# Designing a minibinder against ParB

The target is ParB, a chromosome partitioning protein from Pseudomonadota, and the sequence used here may represent one domain of it. The binding site spans helices, strands and loops, mixing hydrophobic side chains with polar and charged groups.

Target sequence: MEIKGQLISSQRYLNEYVVLDKVKRFKVFIVDILHVTLRGKQYTLLVNGHHNFAVAKRLGIKPQYRTPKKLLKAFNSWSQSERETFIINNLTDSHLYDVNTGEVVQELMEPDFNNMSFQRNLTNGLKLYQQ

Starting minibinder, 89 residues: SSVLRRLDFEADSGRPMFITVQRAKMDDLFDDDADDPTEAFLVSAYDPSDPGEPLLSILFNATSSRAASEGFIDRLLARMRLLANALRR

Backbone model:
Amino acid sequence: MEIKGQLISSQRYLNEYVVLDKVKRFKVFIVDILHVTLRGKQYTLLVNGHHNFAVAKRLGIKPQYRTPKKLLKAFNSWSQSERETFIINNLTDSHLYDVNTGEVVQELMEPDFNNMSFQRNLTNGLKLYQQ
Amino acid sequence: SSVLRRLDFEADSGRPMFITVQRAKMDDLFDDDADDPTEAFLVSAYDPSDPGEPLLSILFNATSSRAASEGFIDRLLARMRLLANALRR
Repeated sequence: MEIKGQLISSQRYLNEYVVLDKVKRFKVFIVDILHVTLRGKQYTLLVNGHHNFAVAKRLGIKPQYRTPKKLLKAFNSWSQSERETFIINNLTDSHLYDVNTGEVVQELMEPDFNNMSFQRNLTNGLKLYQQ
Repeated sequence: SSVLRRLDFEADSGRPMFITVQRAKMDDLFDDDADDPTEAFLVSAYDPSDPGEPLLSILFNATSSRAASEGFIDRLLARMRLLANALRR
């Protein structure tokens, strides 16, 4: 599985100690991605494994890219407008940015208002909560 | 789960509103072998006259408890305020 279009993420935070530990302990780095079309353009979203990505880059090792099975199943069940609403509005710690340049992807900054019904019912559709 | 933060505000329409932030989990979206633990914040906007059902909910994914710092939560609140103002009334 390979990167298609810009590699983007909404997580800038890395725990330095986790990175340093992984540099010493591992030679294989799994990175979770999702191929998405957002506002008419193809991206690869880095959804998990940000530490593995950073460590692999430091060591000059190519990551093993995969798409999480549960995420793919949910995505395949959604319409295009639902996919865009989920990705553009549900961020981690920053605006969506190009992982390679560090620059915010300007066309993805504004929230997506095209499927506010899905946005209102997000928790019902995803079973996100446990007591 | 317990509410971590509450923000009361007046929407651009003049309507009073409030936003809450709660911890959540995204167990339905990530496999058991995910490299980083996943947790999320449920951010919900309400009409105070009908607080039993949110007008809008947003899920913000977090991969560590550090992301729940005050500065991060403030950014989540600002994002929800923007979306809530766009909501038709």

Every structure described here, and every gain, loss or tie, is a computational estimate rather than a measurement. Each trial makes one or more replacements in the template, the best binder design so far, and is compared with it.

## Trial 1: L42A, T63S, F72K

Q: Binder Leu42 rests on target Thr123, binder Thr63 hydrogen-bonds to target Gln11, and binder Phe72 lies against target Thr92 and Asp93. What do L42A, T63S and F72K do together?

A: The variant ranks about the same, and the template stays. Ala42 and Lys72 only graze the target, while Ser63 meets target Tyr13. New binder loop contacts with target Asn48 and Gly49 may offset the lost packing.

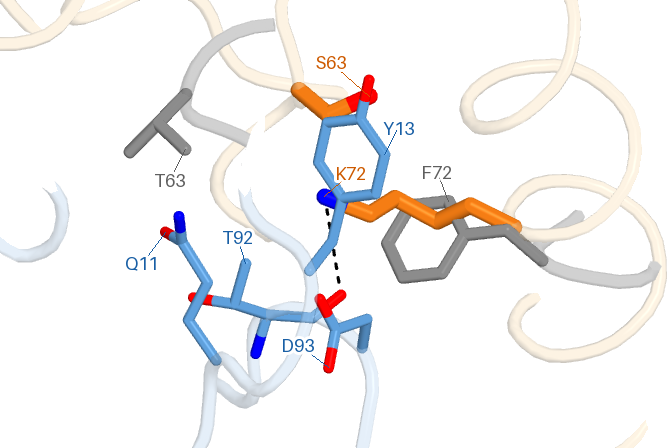
T63S and F72K near target Gln11, Tyr13, Thr92 and Asp93, with old side chains gray, new ones orange and target residues blue. These views use one predicted model apiece and draw its polar contacts as dashes; the text follows the consensus of the predictions, so the two can differ.

## Trial 2: L59G

Q: Leu59, in the binder's fourth strand, packs against target Leu122 and Leu126, and its backbone hydrogen-bonds to target Asn90. How does L59G fare?

A: It ranks worse, and the binder cannot be placed reliably. Glycine probably leaves the hydrophobic patch uncovered and loosens the strand.

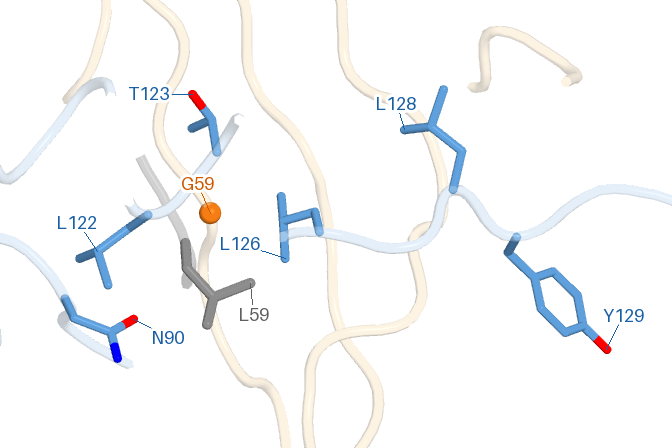
L59G beside target Asn90, Leu122, Thr123 and Leu126.

## Trial 3: R79D

Q: Arg79, in the binder's second helix, hydrogen-bonds to the backbone of target Ile88 and leans on target Leu91 and Pro111. What follows from R79D?

A: The replacement is expected to hurt, and no dependable binding arrangement emerges. Short, negative aspartate likely lacks both the reach and the hydrogen-bond donors that a backbone carbonyl calls for.

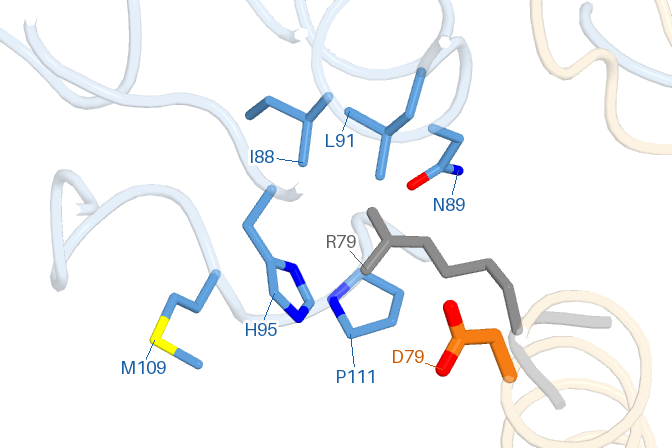
R79D near target Ile88, Asn89, Leu91 and Pro111.

## Trial 4: T63G

Q: Thr63, in the binder's fourth strand, hydrogen-bonds to target Gln11. What happens with T63G?

A: The prediction is essentially level, so the template stays. Gly63 only brushes target Gln11, suggesting that the hydrogen bond contributes little.

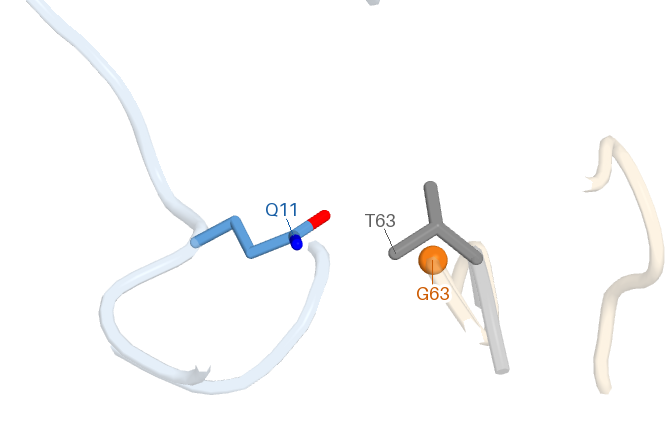
T63G next to target Gln11.

## Trial 5: N61W

Q: On the same strand, binder Asn61 makes a backbone hydrogen bond to target Thr92. How does N61W compare?

A: It ranks better and becomes the template. Trp61 packs against target Leu71 and Phe86, and its backbone now bonds to target Asn90. The large indole ring probably covers hydrophobic surface that asparagine cannot. Binder loop contacts shift too, with Leu29 leaving target Phe86 to pack against target Lys70 and Leu71.

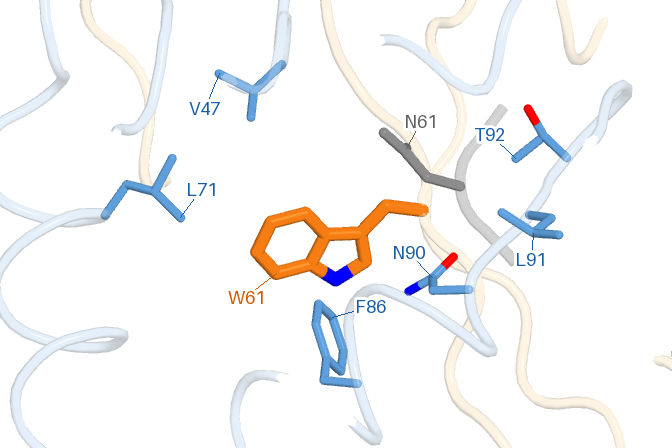
N61W among target Leu71, Phe86, Asn90 and Thr92.

## Trial 6: D31M, D36T, E53W

Q: In the binder's loops, Asp31 forms a salt bridge with target Arg66 while sitting near the like-charged target Asp32. Binder Asp36 makes a backbone hydrogen bond to target Asn48, and binder Glu53 pairs with target Arg120. What do D31M, D36T and E53W bring?

A: The variant comes out far behind in the prediction, with no reliable placement. Removing acidic groups that face target arginines is a plausible cause, though no single replacement can be blamed.

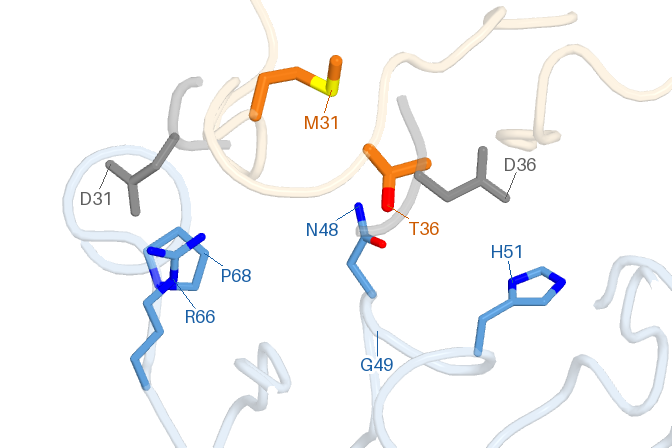
D31M and D36T, overlaid on the template's pose, near target Asn48, His51 and Arg66.

## Trial 7: F30L, D36F, R66V

Q: Binder Phe30 nestles among target Asp32, Val47, Asn48, Pro68 and Leu71, and binder Asp36 bonds to target Asn48. The binder's own Arg66, in its first helix, touches target Gln11 and Tyr13 and forms a salt bridge with target Asp93. Where do F30L, D36F and R66V rank?

A: Together they rank far worse, leaving the binder's position uncertain. Lost aromatic packing, a lost salt bridge or a bulky ring in the acidic loop could each contribute.

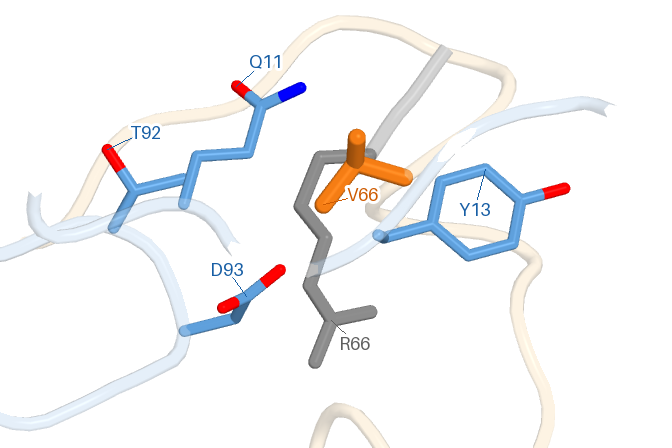
R66V near target Gln11, Tyr13, Thr92 and Asp93.

## Trial 8: S1M

Q: Ser1, at the binder's amino terminus, grazes target Gln131. What is the effect of S1M?

A: It is expected to make little difference and is not kept. Met1 has the same glancing contact, probably too peripheral to matter.

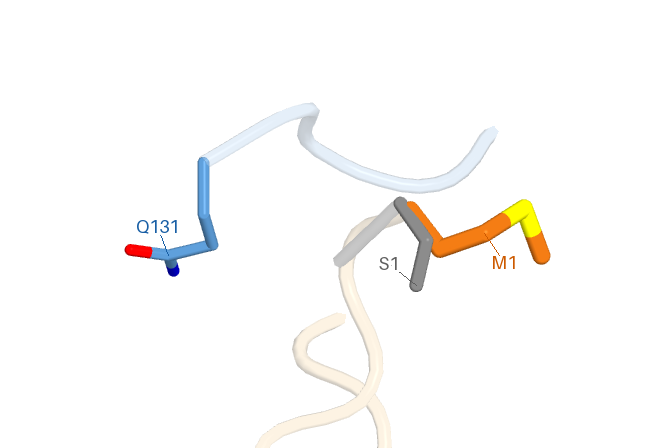
S1M beside target Gln131.

## Trial 9: R75M, R79K

Q: In the binder's second helix, Arg75 hydrogen-bonds to the backbone of target Asp93. Binder Arg79 does likewise with target Ile88 and touches target Leu91. How do R75M and R79K fare?

A: They rank about even with the template, which stays. Both hydrogen bonds go, but Met75 packs against target Thr92 and Asp93, and Lys79 still meets target Leu91. New backbone bonds, including one between binder Arg23 and target Tyr129, may compensate.

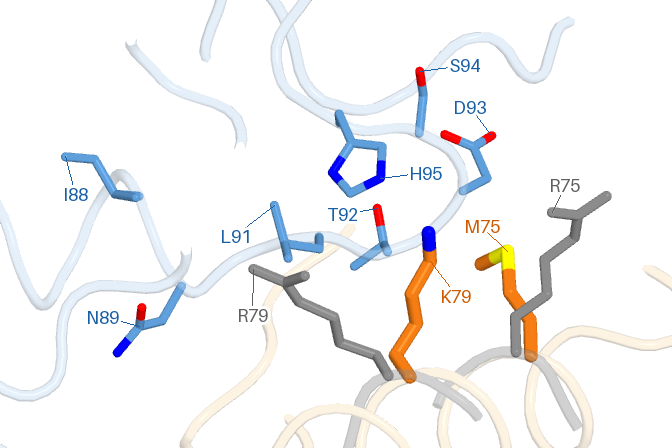
R75M and R79K near target Ile88, Leu91, Thr92 and Asp93.

## Trial 10: F30W

Q: Binder loop residue Phe30 contacts target Asp32, Val47, Asn48, Pro68 and Leu71. What does F30W change?

A: The ranking hardly moves, and phenylalanine is retained. Trp30 keeps the contacts with target Val47 and Leu71, while binder Leu29 shifts onto target Trp78 and Phe86. The loop seems to trade one hydrophobic arrangement for a comparable one.

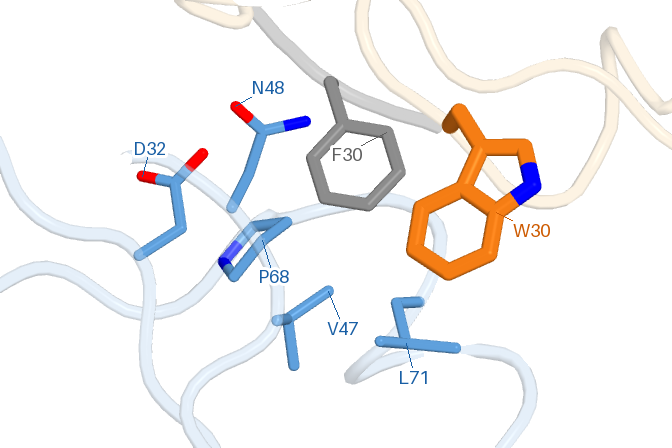
F30W among target Asp32, Val47, Asn48, Pro68 and Leu71.

## Trial 11: D35N, D36I, L87N

Q: Binder Asp35 forms a salt bridge with target Lys22 and hydrogen-bonds to the backbone of target His50, His51 and Asn52. Binder Asp36 bonds to target Asn48, and Leu87, near the binder's end, skims target Phe113. What comes of D35N, D36I and L87N?

A: The combination is expected to hurt greatly, and it yields no trustworthy complex. Neutralizing both aspartates probably spoils the loop's match to the lysine and to the start of a target helix, where backbone amides favor negative charge. The individual effects are not separated.

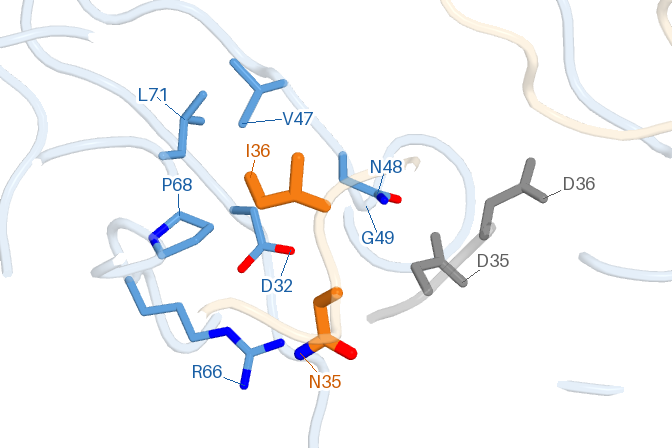
D35N and D36I, overlaid on the template's pose, near target Val47, Asn48, Gly49 and Arg66.

## Trial 12: R23V, K25F, L83W

Q: Arg23, in the binder's second strand, and Lys25, just beyond it, lie against target Tyr129, and Lys25 also pairs backbones with target Lys127. Binder Leu83 touches target Pro111 and Phe113. How do R23V, K25F and L83W compare?

A: They come out behind in the prediction. Val23 gains a backbone bond with target Tyr129, and Phe25 adds contact with target Leu128. However, Trp83 trades target Phe113 for Asn89, and binder Phe30 loses target Leu71. Those hydrophobic losses may outweigh the gains, but the contacts give no clear explanation.

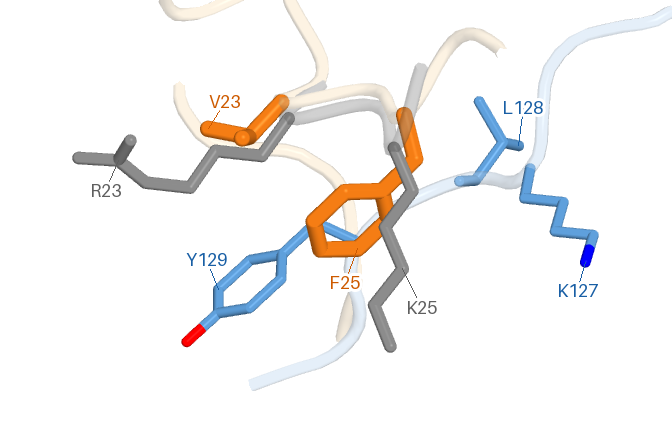
R23V and K25F alongside target Lys127, Leu128 and Tyr129.

## Trial 13: R66G, R79K, L83H

Q: In the binder's helices, Arg66 engages target Gln11, Tyr13 and Asp93; Arg79 meets target Ile88 and Leu91; and Leu83 rests on target Pro111 and Phe113. What happens with R66G, R79K and L83H?

A: This variant comes out ahead in the prediction and becomes the template. Gly66 gives up a salt bridge and makes only faint contact, while Lys79 hydrogen-bonds to the backbone of target Ser94. Binder His83 bonds to the backbone of target Asn89 and stays against Pro111. Histidine may suit this partly polar surface, but credit cannot be assigned to one replacement.

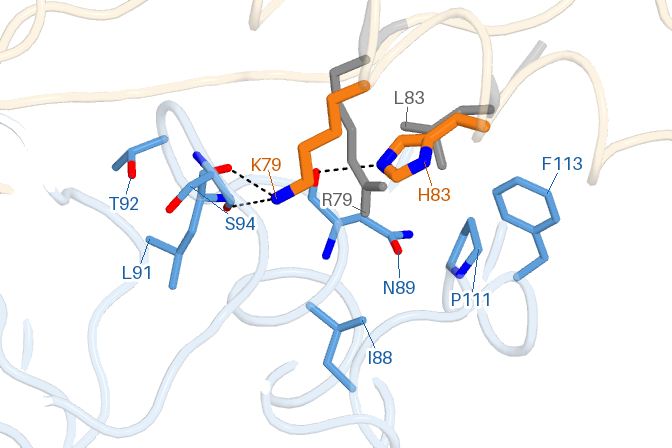
R79K and L83H near target Asn89, Ser94, Pro111 and Phe113.

## Trial 14: I58S, S69E, L82S

Q: Binder strand residue Ile58 touches target Asn89, Asn90 and Gln119. Binder loop residue Ser69 meets target Tyr13, and binder helix residue Leu82 grazes target His95 and Met109. What do I58S, S69E and L82S do?

A: The result is roughly a tie, so the template is unchanged. Ser58 hydrogen-bonds to the backbone of target Asn89, perhaps making up for lost packing. Binder Glu69 keeps target Tyr13 but approaches the like-charged target Asp93, and binder Ser82 has no consistent partner.

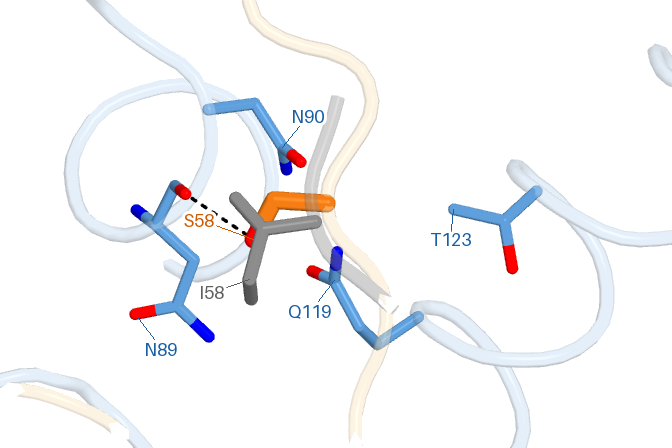
I58S near target Asn89, Asn90, Gln119 and Thr123.

## Trial 15: A24V, D36H

Q: Ala24, in the binder's second strand, lightly touches target Leu126 through Tyr129, and binder Asp36 has its backbone bond to target Asn48. How do A24V and D36H fare?

A: They rank far worse, with no convincing placement. Every variant replacing Asp36 has fallen far behind, suggesting that its charge or its influence on loop shape matters. It is never changed alone, however, and valine could also crowd the strand.

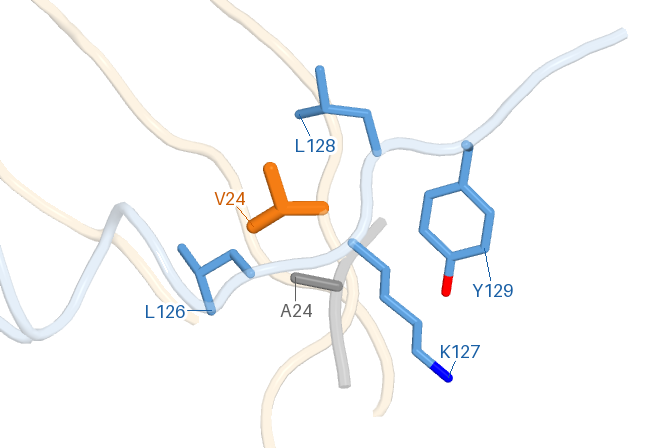
A24V beside target Leu126, Lys127, Leu128 and Tyr129.

## Trial 16: D28Q, K79R

Q: Binder loop residue Asp28 brushes target Lys70, and binder Lys79 bonds to the backbone of target Ser94. What follows from D28Q and K79R?

A: The pair ranks far better and is carried forward. Gln28 still only brushes target Lys70. The restored Arg79 hydrogen-bonds to the backbones of target Ile88 and Asn89 and packs against target Leu91 and Pro111. Its broad guanidinium group is a plausible reason, but neither replacement is isolated, and variants with lysine here tied or came out ahead in trials 9 and 13, so context may matter.

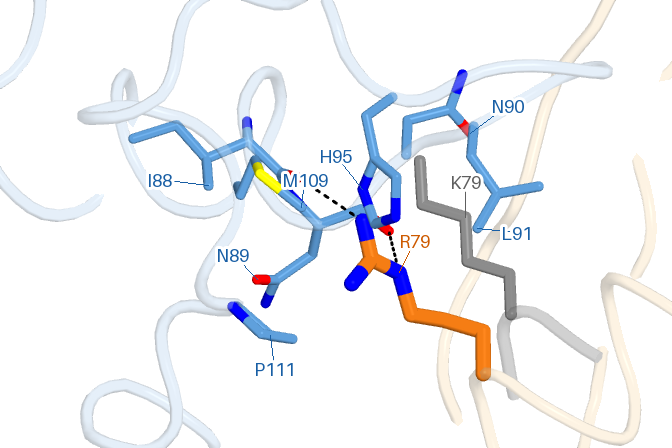
K79R among target Ile88, Asn89, Leu91 and Pro111.

## Trial 17: I58T, L59F, R79L

Q: Binder Ile58 lies against target Gln119. Binder Leu59 bonds through its backbone to that glutamine and covers target Leu122, Thr123 and Leu126, while binder Arg79 bonds to target Ile88 and Asn89. What is expected of I58T, L59F and R79L?

A: Together they are expected to hurt. Thr58 adds a hydrogen bond to target Gln119, but Phe59 loses its backbone bond and exchanges target Leu126 for Phe86. Binder Leu79 scarcely reaches target Asn89. Losing arginine's hydrogen bonds likely contributes, as may the altered strand packing.

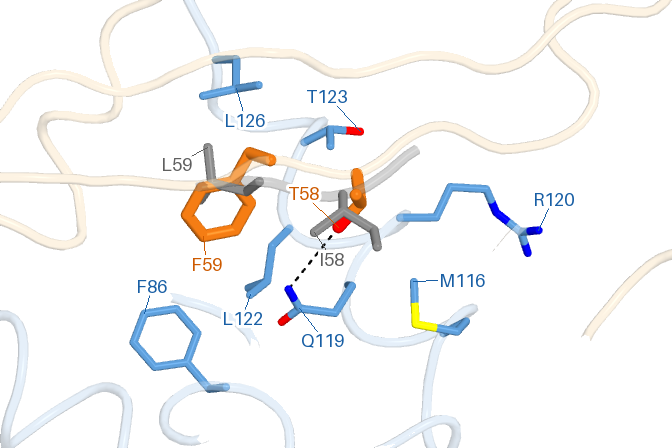
I58T and L59F near target Phe86, Gln119, Leu122 and Leu126.

## Trial 18: Q22L

Q: Gln22, in the binder's second strand, has no persistent target contact. How does Q22L rank?

A: It ranks far worse, and the complex cannot be modelled with confidence. Direct contacts do not explain this; glutamine may support the binder's own structure.

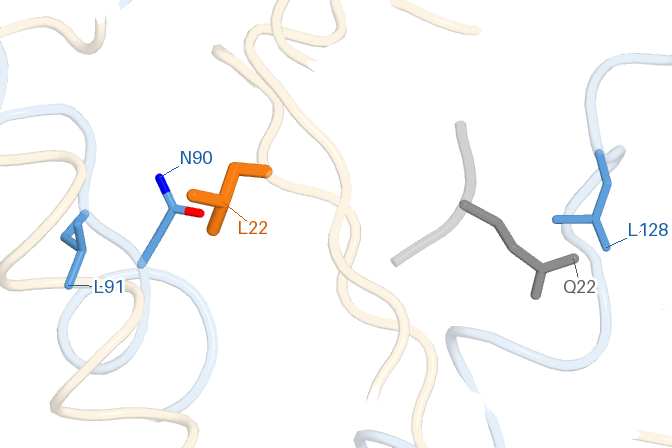
Q22L, overlaid on the template's pose, near target Asn90, Leu91 and Leu128.

## The final design and what ParB favors

The best design is the template from trial 16, which differs from the start by D28Q, N61W, R66G and L83H. It ranks far better than the start and has a confidently predicted interface.

Final sequence: SSVLRRLDFEADSGRPMFITVQRAKMDQLFDDDADDPTEAFLVSAYDPSDPGEPLLSILFWATSSGAASEGFIDRLLARMRLHANALRR

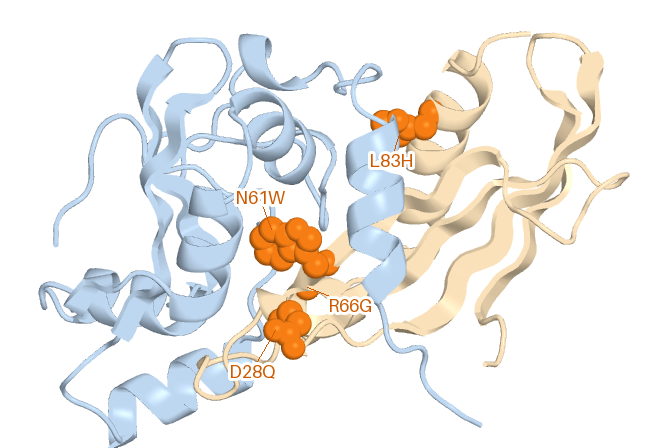
The final complex, with the target pale blue, the binder pale orange and side chains that differ from the start as orange spheres.

The predictions favor hydrophobic side chains on the binder's fourth strand: leucine at 59 against target Leu122 and Leu126, and tryptophan at 61 against target Phe86. N61W is the only replacement that ranks better on its own. In the second helix, they favor arginine at 79 to reach the backbone of target Ile88 and Asn89. Histidine at 83 fits beside target Phe113, though its separate contribution is unknown.

They also favor an acidic binder loop, with Asp31, Asp33, Asp35 and Asp36 facing a target surface that includes Lys22, Asn48, Arg66 and Lys70. Either phenylalanine or tryptophan serves at binder position 30, and positions 1 and 63 tolerate the replacements tried. The changes to avoid, by these predictions, are stripping charge from the loop, especially at Asp36, placing glycine at 59 or aspartate at 79, and exchanging binder Gln22 for leucine.